Nanobody design against a resolvase-type catalytic domain

Target, a resolvase/invertase-type recombinase catalytic domain from Bacillota: MNNKHSFRTVLYLRLSDEDKNKLSKEELSQSIKNQEIMLRDYAIEQGFKVVGVYNDDDWSGSDATRPDFNRMIEECKNGNVDIVLCKTQARFARDMELVEKYIHNLFHEWNVRFIQR

Starting nanobody: EVQLVESGGGLVRAGGSLRLSCAASLRTFTFGIFTMGWFRQDPGKEREFVAAIYWSGGDTSYPDSVKGRFTISKDNARNAVYLQMNNLKPEDTAVYYCAVTIYSSTRSDYYDYWGQGTQVTVSS

Here is the predicted structure of the unmutated complex.
């Protein structure tokens, strides 16, 4: 039984390349926190239930490119996620092949709604 | 609601092994979108990250101080996590805590639910 309170939502947080080049470590940490606060406020307003938070900028020492992004994608594929919430589409992916692959194709197939806020 | 119960602590000689267990009541969590971790704490200090496992994918993380000696694993059927601790050193003496979070993080301040802790003592 689906209603707004049962909409399983994950947040994907990411620093822009420009911010990484320009901001101090403390400013970068605050930027990520501000993204999370904004997205959580939106989720509350819409009745979405946040069930996971992904942030590749907090994961250290991985050989894999974007390990949290890939974890999130696997949960979407497995039917555990209804909504992916990002600040912008560019935060999700800048590569248009990835945008076409997920936002315009696989997310539709998996019944995952992509929302940029 | 969420309950975590650790067991398996005790006294062991340096070079020995222990296996910690954490039985978890996790039915309020969405399937697989959570991280379970082991932390340890000396009196008067902050909790130190020891091991984490992202439940759905089984990905693990360890600090350099225990990498190669400690292994976190899970049992989906029992809703349990384990910490296999090999080649124990006196420096590993601490209270060990099991914890769970919806964040993909190894920082203790992101963990919302904690067990009571189990004492591990490694003698010379």
């Amino acid at each position: 039984m689906n209603n707004k309170h049962s909409f399983r939502t994950v947040l994907y947080l990411r620093l822009s390349d420009e911010d990484k080049n320009k901001l101090s470590k403390e400013e970068l940490s605050q930027s990520i926190k501000n993204q999370e606060i904004m997205l959580r406020d939106y989720a509350i307003e819409q009745g979405f239930k946040v069930v996971g938070v992904y942030n590749d900028d907090d994961w250290s020492g991985s050989d894999a490119t974007r390990p949290d992004f890939n974890r999130m994608i696997e949960e979407c594929k497995n039917g555990n996620v209804d909504i992916v919430l990002c600040k912008t589409q560019a935060r999700f992916a800048r590569d248009m092949e990835l945008v076409e692959k997920y936002i315009h194709n696989l997310f539709h197939e998996w019944n995952v709604r992509f929302i940029q806020r | 609601e969420v309950q975590l119960v650790e067991s398996g602590g005790g006294l062991v000689r340096a070079g020995g092994s222990l296996r910690l267990s954490c039985a978890a009541s996790l039915r309020t969590f969405t399937f697989g979108i959570f991280t379970m971790g082991w932390f340890r704490q000396d009196p008067g200090k902050e909790r130190e990250f020891v091991a984490a496992i992202y439940w759905s994918g089984g990905d693990t993380s360890y600090p350099d101080s225990v990498k190669g000696r400690f292994t976190i694993s899970k049992d989906n059927a029992r809703n349990a996590v384990y910490l296999q601790m090999n080649n124990l050193k006196p420096e590993d003496t601490a209270v060990y805590y099991c914890a769970v979070t919806i964040y993909s993080s190894t920082r203790s301040d992101y963990y919302d639910y904690w067990g009571q802790g189990t004492q591990v003592t490694v003698s010379s």

The starting binder sits across a target strand (Gly52 to Tyr54), nearby loop residues (Val51, Trp59) and charged helix residues (Glu36, Arg40, Asp68, Arg71, Glu75). Every structure and binding outcome here is computed, not measured. Numbering runs sequentially along each chain rather than following an antibody scheme. Edited residues are always the binder's, and the partners they contact are the target's. Each variant is made from, and compared with, the best so far, called the working design.

1. What do Tyr54Ile and Asp59Pro do in CDR2? Binder Tyr54 hydrogen-bonds to target Tyr54 and Glu75 and rests against target Tyr54 and Arg71. Asp59 forms a salt bridge with Arg71.

Result: The variant ranks worse, and the model cannot place it reliably. Isoleucine lacks the ring and hydroxyl, and proline lacks the charge, so either loss could matter.

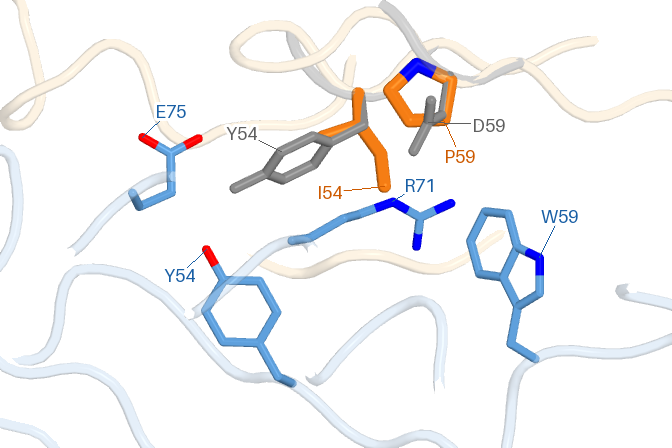
Tyr54Ile and Asp59Pro laid onto the earlier pose, with old side chains gray, new ones orange, and target Tyr54, Trp59, Arg71 and Glu75 blue. Throughout, dashed lines are the polar contacts of just the one model drawn; the text goes by what most predictions agree on, which may be fewer bonds.

2. How does the design respond to Asp59Gln, Ser61Tyr and Ser104Thr? Asp59 pairs with Arg71, and Ser61 touches Trp59. Ser104, in CDR3, hydrogen-bonds to Asp68 and Arg71 and, backbone to backbone, to Val53.

Result: Predicted binding is stronger, and this becomes the working design. Gln59 only grazes Arg71, but Tyr61 hydrogen-bonds to it while lying against Trp59. Thr104 keeps only the Asp68 bond, yet packs against Asp68 and target Tyr54. The added packing may outweigh the lost salt bridge and bonds.

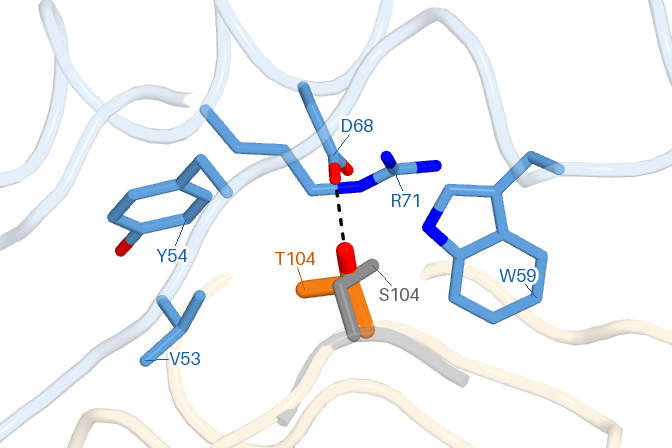
Ser104Thr with target Val53, Tyr54, Trp59, Asp68 and Arg71.

3. What follows from Tyr54Ser, Ser56Ile and Tyr61Gln? Binder Tyr54 and Ser56 both hydrogen-bond to Glu75, while Tyr61 contacts Trp59 and Arg71.

Result: Predicted binding is much weaker, with no dependable pose. CDR2 gives up its aromatic rings at 54 and 61 and the hydroxyl at 56, probably undermining its hold on the Arg71 and Glu75 helix.

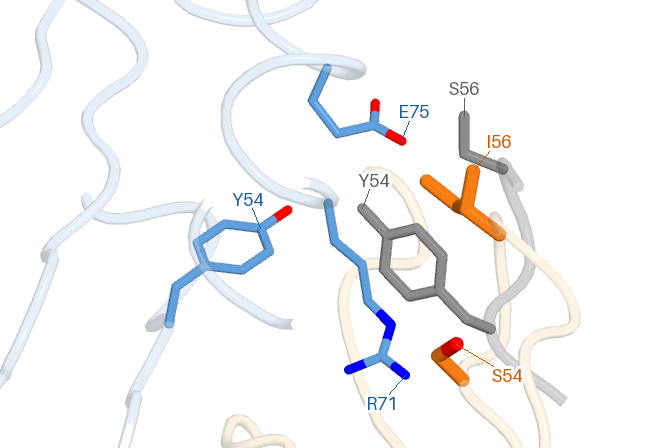
Tyr54Ser and Ser56Ile with target Tyr54, Arg71 and Glu75.

4. How do Ile33Val, Tyr103Asp and Ser105Asp fare? Ile33, in CDR1, lies against Val51 and Glu75. Tyr103 hydrogen-bonds to Glu36 and Arg40 and packs against Glu36 and Val53. Ser105 brushes Trp59.

Result: The predicted effect is negative, and the binder docks differently. Val33 now meets Glu27, Gln30, Ser31 and Asn34. Asp103 forms salt bridges with Lys87 and Arg91 but sits near Asp19, and Asp105 sits near Glu18. The added negative charge may suit the original site poorly, and it meets like charges at the new one.

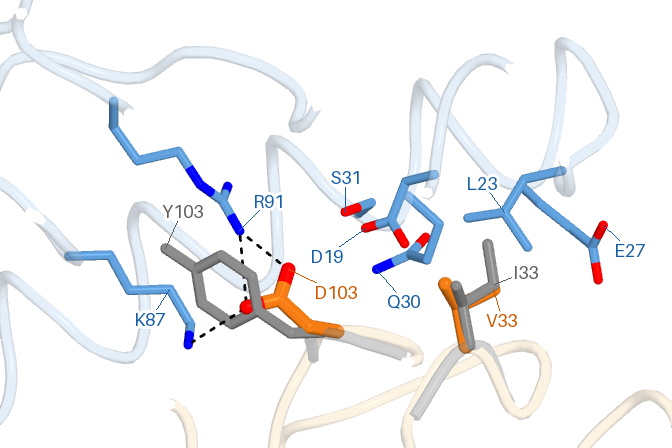
Ile33Val and Tyr103Asp, with the old binder laid onto the new pose, among target Glu27, Gln30, Lys87 and Arg91.

5. What about Gly32Tyr with Tyr61Trp? Gly32 has no consistent target contact. Tyr61 rests on Trp59 and hydrogen-bonds to Arg71.

Result: This variant ranks far better and becomes the working design. Tyr32 lies against Lys49 and Val51, and binder Ile33 gains a backbone-to-backbone hydrogen bond with Val51. Trp61 packs against Arg71, a favorable kind of partner for a broad aromatic ring. Tyr32 may also steady CDR1, though the credit cannot be divided between the edits.

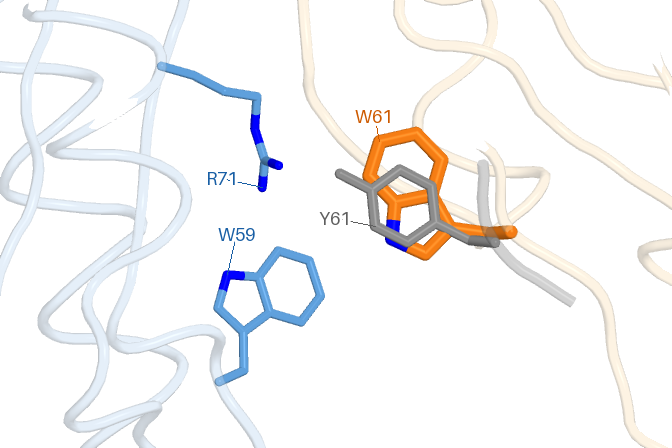
Tyr61Trp with target Trp59 and Arg71.

6. What is the effect of Tyr54Trp, Tyr103Thr and Arg107Gln? Binder Tyr54 bonds to target Tyr54 and Glu75, Tyr103 bonds to Glu36 and Arg40, and Arg107 leans on Trp59.

Result: The edits are expected to reduce affinity greatly, and no trustworthy pose emerges. Tryptophan is aromatic but bulkier and lacks the hydroxyl, while threonine is probably too short to reach Tyr103's partners.

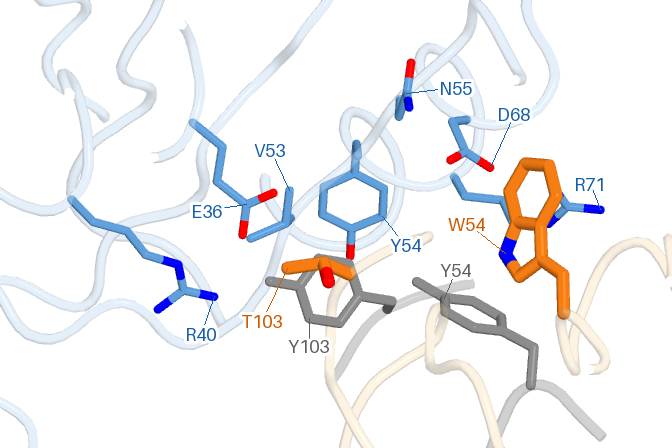
Tyr103Thr and Tyr54Trp with target Glu36, Arg40, Val53, Tyr54 and Arg71.

7. What happens with Tyr32Ser, Trp61Ser and Tyr110Leu? Tyr32 covers Lys49 and Val51, Trp61 lies against Arg71, and Tyr110 just reaches Asp58.

Result: It ranks far worse, and the pose shifts. Ser32 only skims Asn80, Ser61 touches Trp59 instead of Arg71, and binder Ile33 loses its backbone bond to Val51. Leu110 remains marginal, so the missing rings at 32 and 61 are the likelier cause.

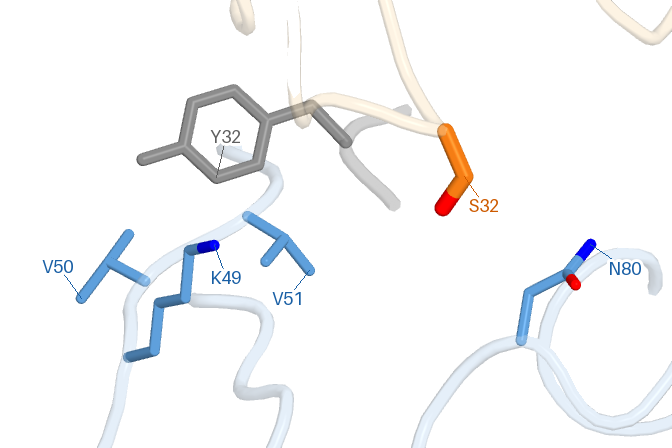
Tyr32Ser with target Lys49, Val50, Val51 and Asn80.

8. How do Ile33Trp and Tyr54Ser affect the complex? Ile33 bonds to the Val51 backbone and packs against Glu75, which binder Tyr54 also hydrogen-bonds to.

Result: The predicted effect is strongly negative, and the binder's placement is uncertain. Tryptophan may crowd the space beside Glu75, while serine probably cannot span the distance that tyrosine does.

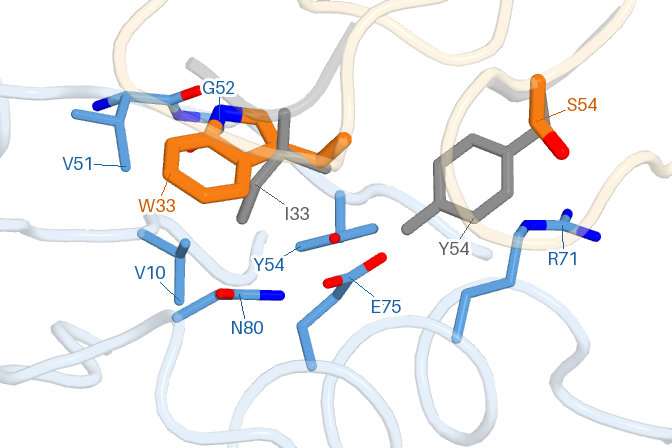
Ile33Trp and Tyr54Ser laid onto the earlier pose, with target Val51, Tyr54, Arg71 and Glu75.

9. What comes of Tyr103Asp with Asp109Ile? Tyr103 engages Glu36, Arg40 and Val53, whereas Asp109 has no regular partner.

Result: Predicted binding is much weaker. Ile109 also finds no partner. Asp103 still touches Val53 but loses the hydrogen bonds and puts negative charge beside Glu36, making repulsion a likely cause. Binder Tyr32 loses its contacts and Ile33 its backbone bond, and small gains at target Val50, Val53 and Tyr54 do not compensate.

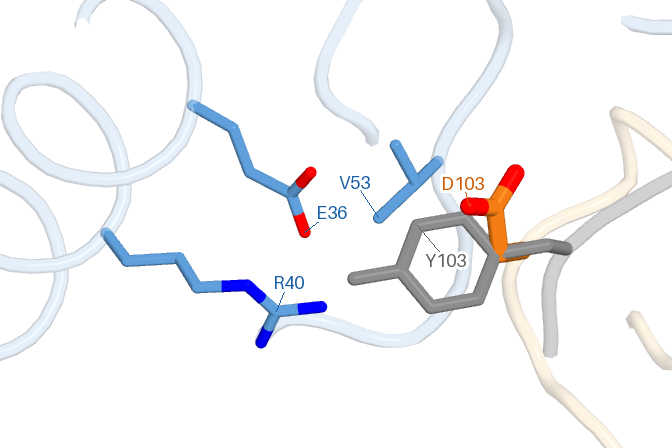
Tyr103Asp with target Glu36, Arg40 and Val53.

10. Where do Phe31Tyr and Thr104Gln leave the design? Phe31 lightly touches Lys49 and Val51. Thr104 packs against target Tyr54 and Asp68 and hydrogen-bonds to the latter.

Result: The variant ranks worse. Tyr31 meets His5, and Gln104 keeps the packing but not the hydrogen bond. Binder Ile33 gains packing on Val51, but the two chains' Tyr54 residues no longer pack together. A short hydroxyl side chain may suit Asp68 better than a long amide.

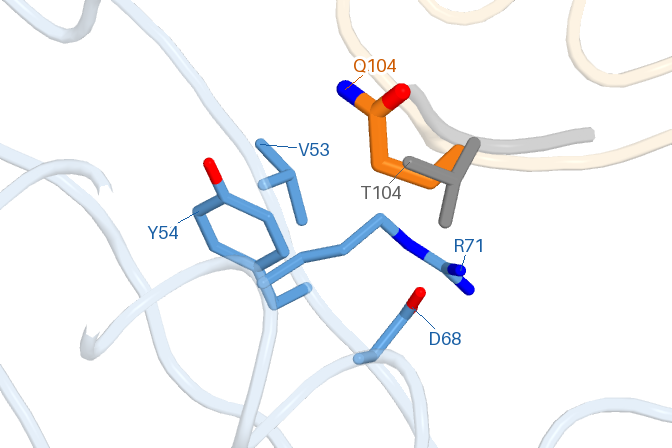
Thr104Gln with target Val53, Tyr54, Asp68 and Arg71.

11. What do Phe31Trp, Ile33Leu and Tyr103Ile change? Phe31 skirts Lys49 and Val51, Ile33 contacts Val51 and Glu75, and Tyr103 bonds to Glu36 and Arg40.

Result: Together they are predicted to weaken binding greatly. Trp31 stays peripheral, and Leu33 preserves isoleucine's contacts. Ile103 packs against Glu36 and Val53 but offers no side-chain hydrogen bonds, and binder Thr104 loses Asp68 and target Tyr54. These CDR3 losses seem to outweigh the loop's new links to target Lys33 and Asp58.

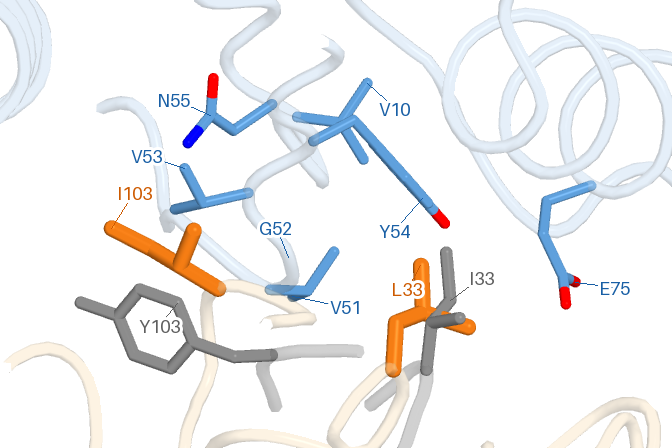
Ile33Leu and Tyr103Ile with target Val51, Gly52, Val53, Tyr54 and Glu75.

12. What is predicted for Trp61Ser with Arg107Asn? Trp61 rests against Arg71, and Arg107 against Trp59.

Result: The pair is expected to reduce affinity sharply. Ser61 touches Trp59 and bonds to the backbone of target Ser60 but leaves Arg71, and Asn107 makes no lasting contact. Each edit removes a pairing of arginine with tryptophan, which short polar side chains probably cannot replace.

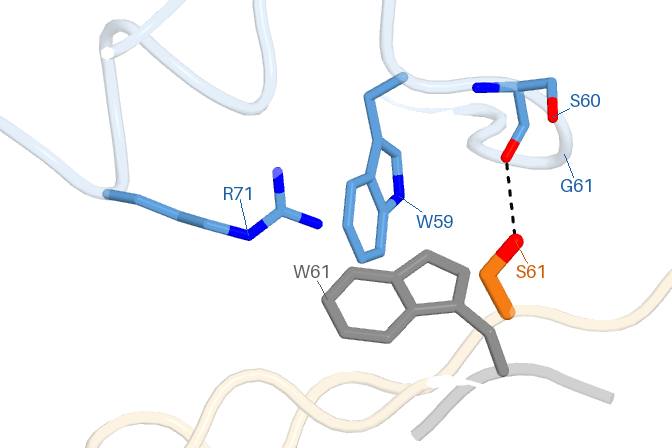
Trp61Ser with target Trp59, Ser60, Gly61 and Arg71.

13. How do Tyr32Phe, Ile33Val and Tyr54Met perform? Tyr32 lies on Lys49 and Val51, Ile33 contacts Val51 and Glu75, and binder Tyr54 engages target Tyr54, Arg71 and Glu75.

Result: This variant ranks far worse, without a reliable pose. Methionine cannot reproduce tyrosine's hydrogen bonds, but the subtler CDR1 edits may contribute too.

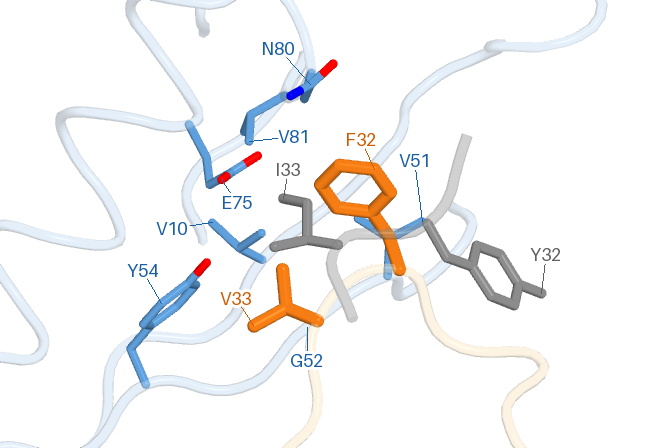
Ile33Val and Tyr32Phe with target Val51, Gly52, Tyr54, Glu75 and Asn80.

14. What do Ile33Val, Ser56Asn and Arg107Lys bring? Ile33 and Ser56 both contact Glu75, and Arg107 packs against Trp59.

Result: Predicted binding is far weaker, and the docking is unresolved. Although each edit is chemically modest, contacts around Glu75 may depend on exact length, and lysine lacks arginine's flat end.

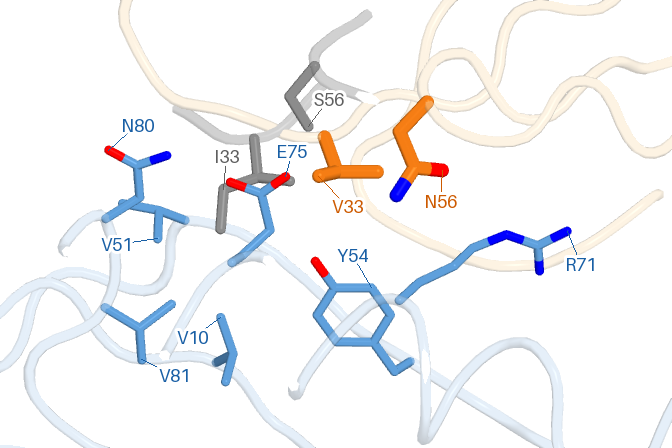
Ile33Val and Ser56Asn with target Val51, Tyr54, Arg71 and Glu75.

15. What results from Ile33Val with Tyr110Phe? Ile33 contacts Val51 and Glu75, while Tyr110 hardly reaches Asp58.

Result: The predicted effect is strongly negative, with no settled pose. The contacts alone do not explain so large a drop. Every Val33 variant loses the original pose, hinting that isoleucine's extra carbon matters, although the edit is never tested alone.

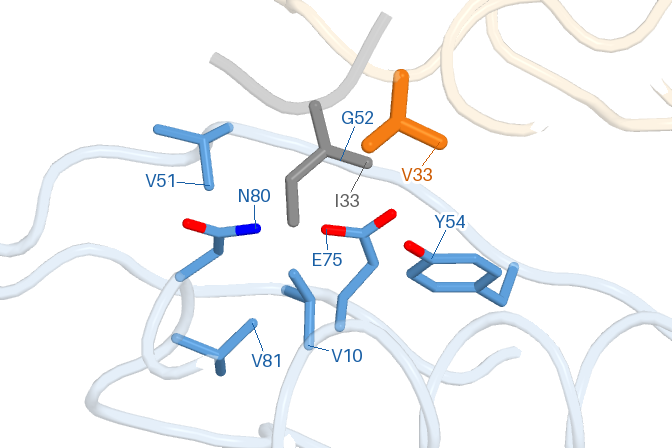
Ile33Val with target Val51, Gly52, Tyr54 and Glu75.

The best design overall is variant 5, carrying Gly32Tyr, Asp59Gln, Ser61Trp and Ser104Thr relative to the start. It ranks far better than the starting nanobody, and its interface is predicted with confidence.

Final sequence: EVQLVESGGGLVRAGGSLRLSCAASLRTFTFYIFTMGWFRQDPGKEREFVAAIYWSGGQTWYPDSVKGRFTISKDNARNAVYLQMNNLKPEDTAVYYCAVTIYTSTRSDYYDYWGQGTQVTVSS

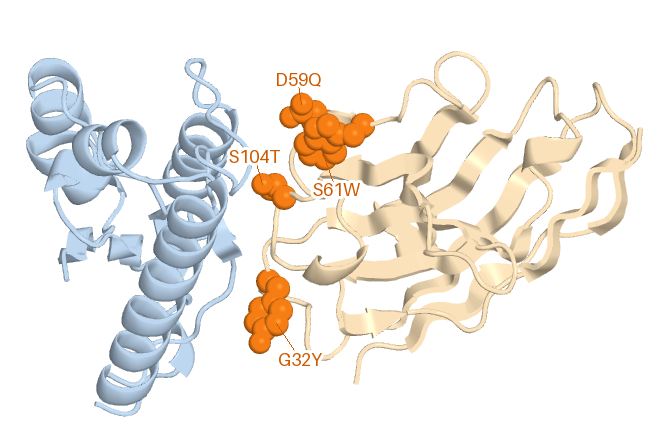
The final complex, with the target pale blue, the binder pale orange and side chains that differ from the start as orange spheres.

Since edits always come in groups, preferences at single positions are inferences. In CDR1, the predictions favor tyrosine at 32 over target Lys49 and Val51, and isoleucine at 33, with its backbone bonded to Val51. In CDR2, they favor tyrosine at 54 and serine at 56 for hydrogen bonding to target Glu75, and a large aromatic at 61 against Arg71. In CDR3, the favored arrangement has Ile102 paired with the backbone of target Val53, Tyr103 bonding to Glu36 and Arg40, a short hydroxyl side chain at 104 for Asp68, and Arg107 against Trp59.

The predictions argue against replacing the binder's tyrosines at 54 and 103, shrinking positions 32, 33 or 61, and putting negative charge beside target Glu36.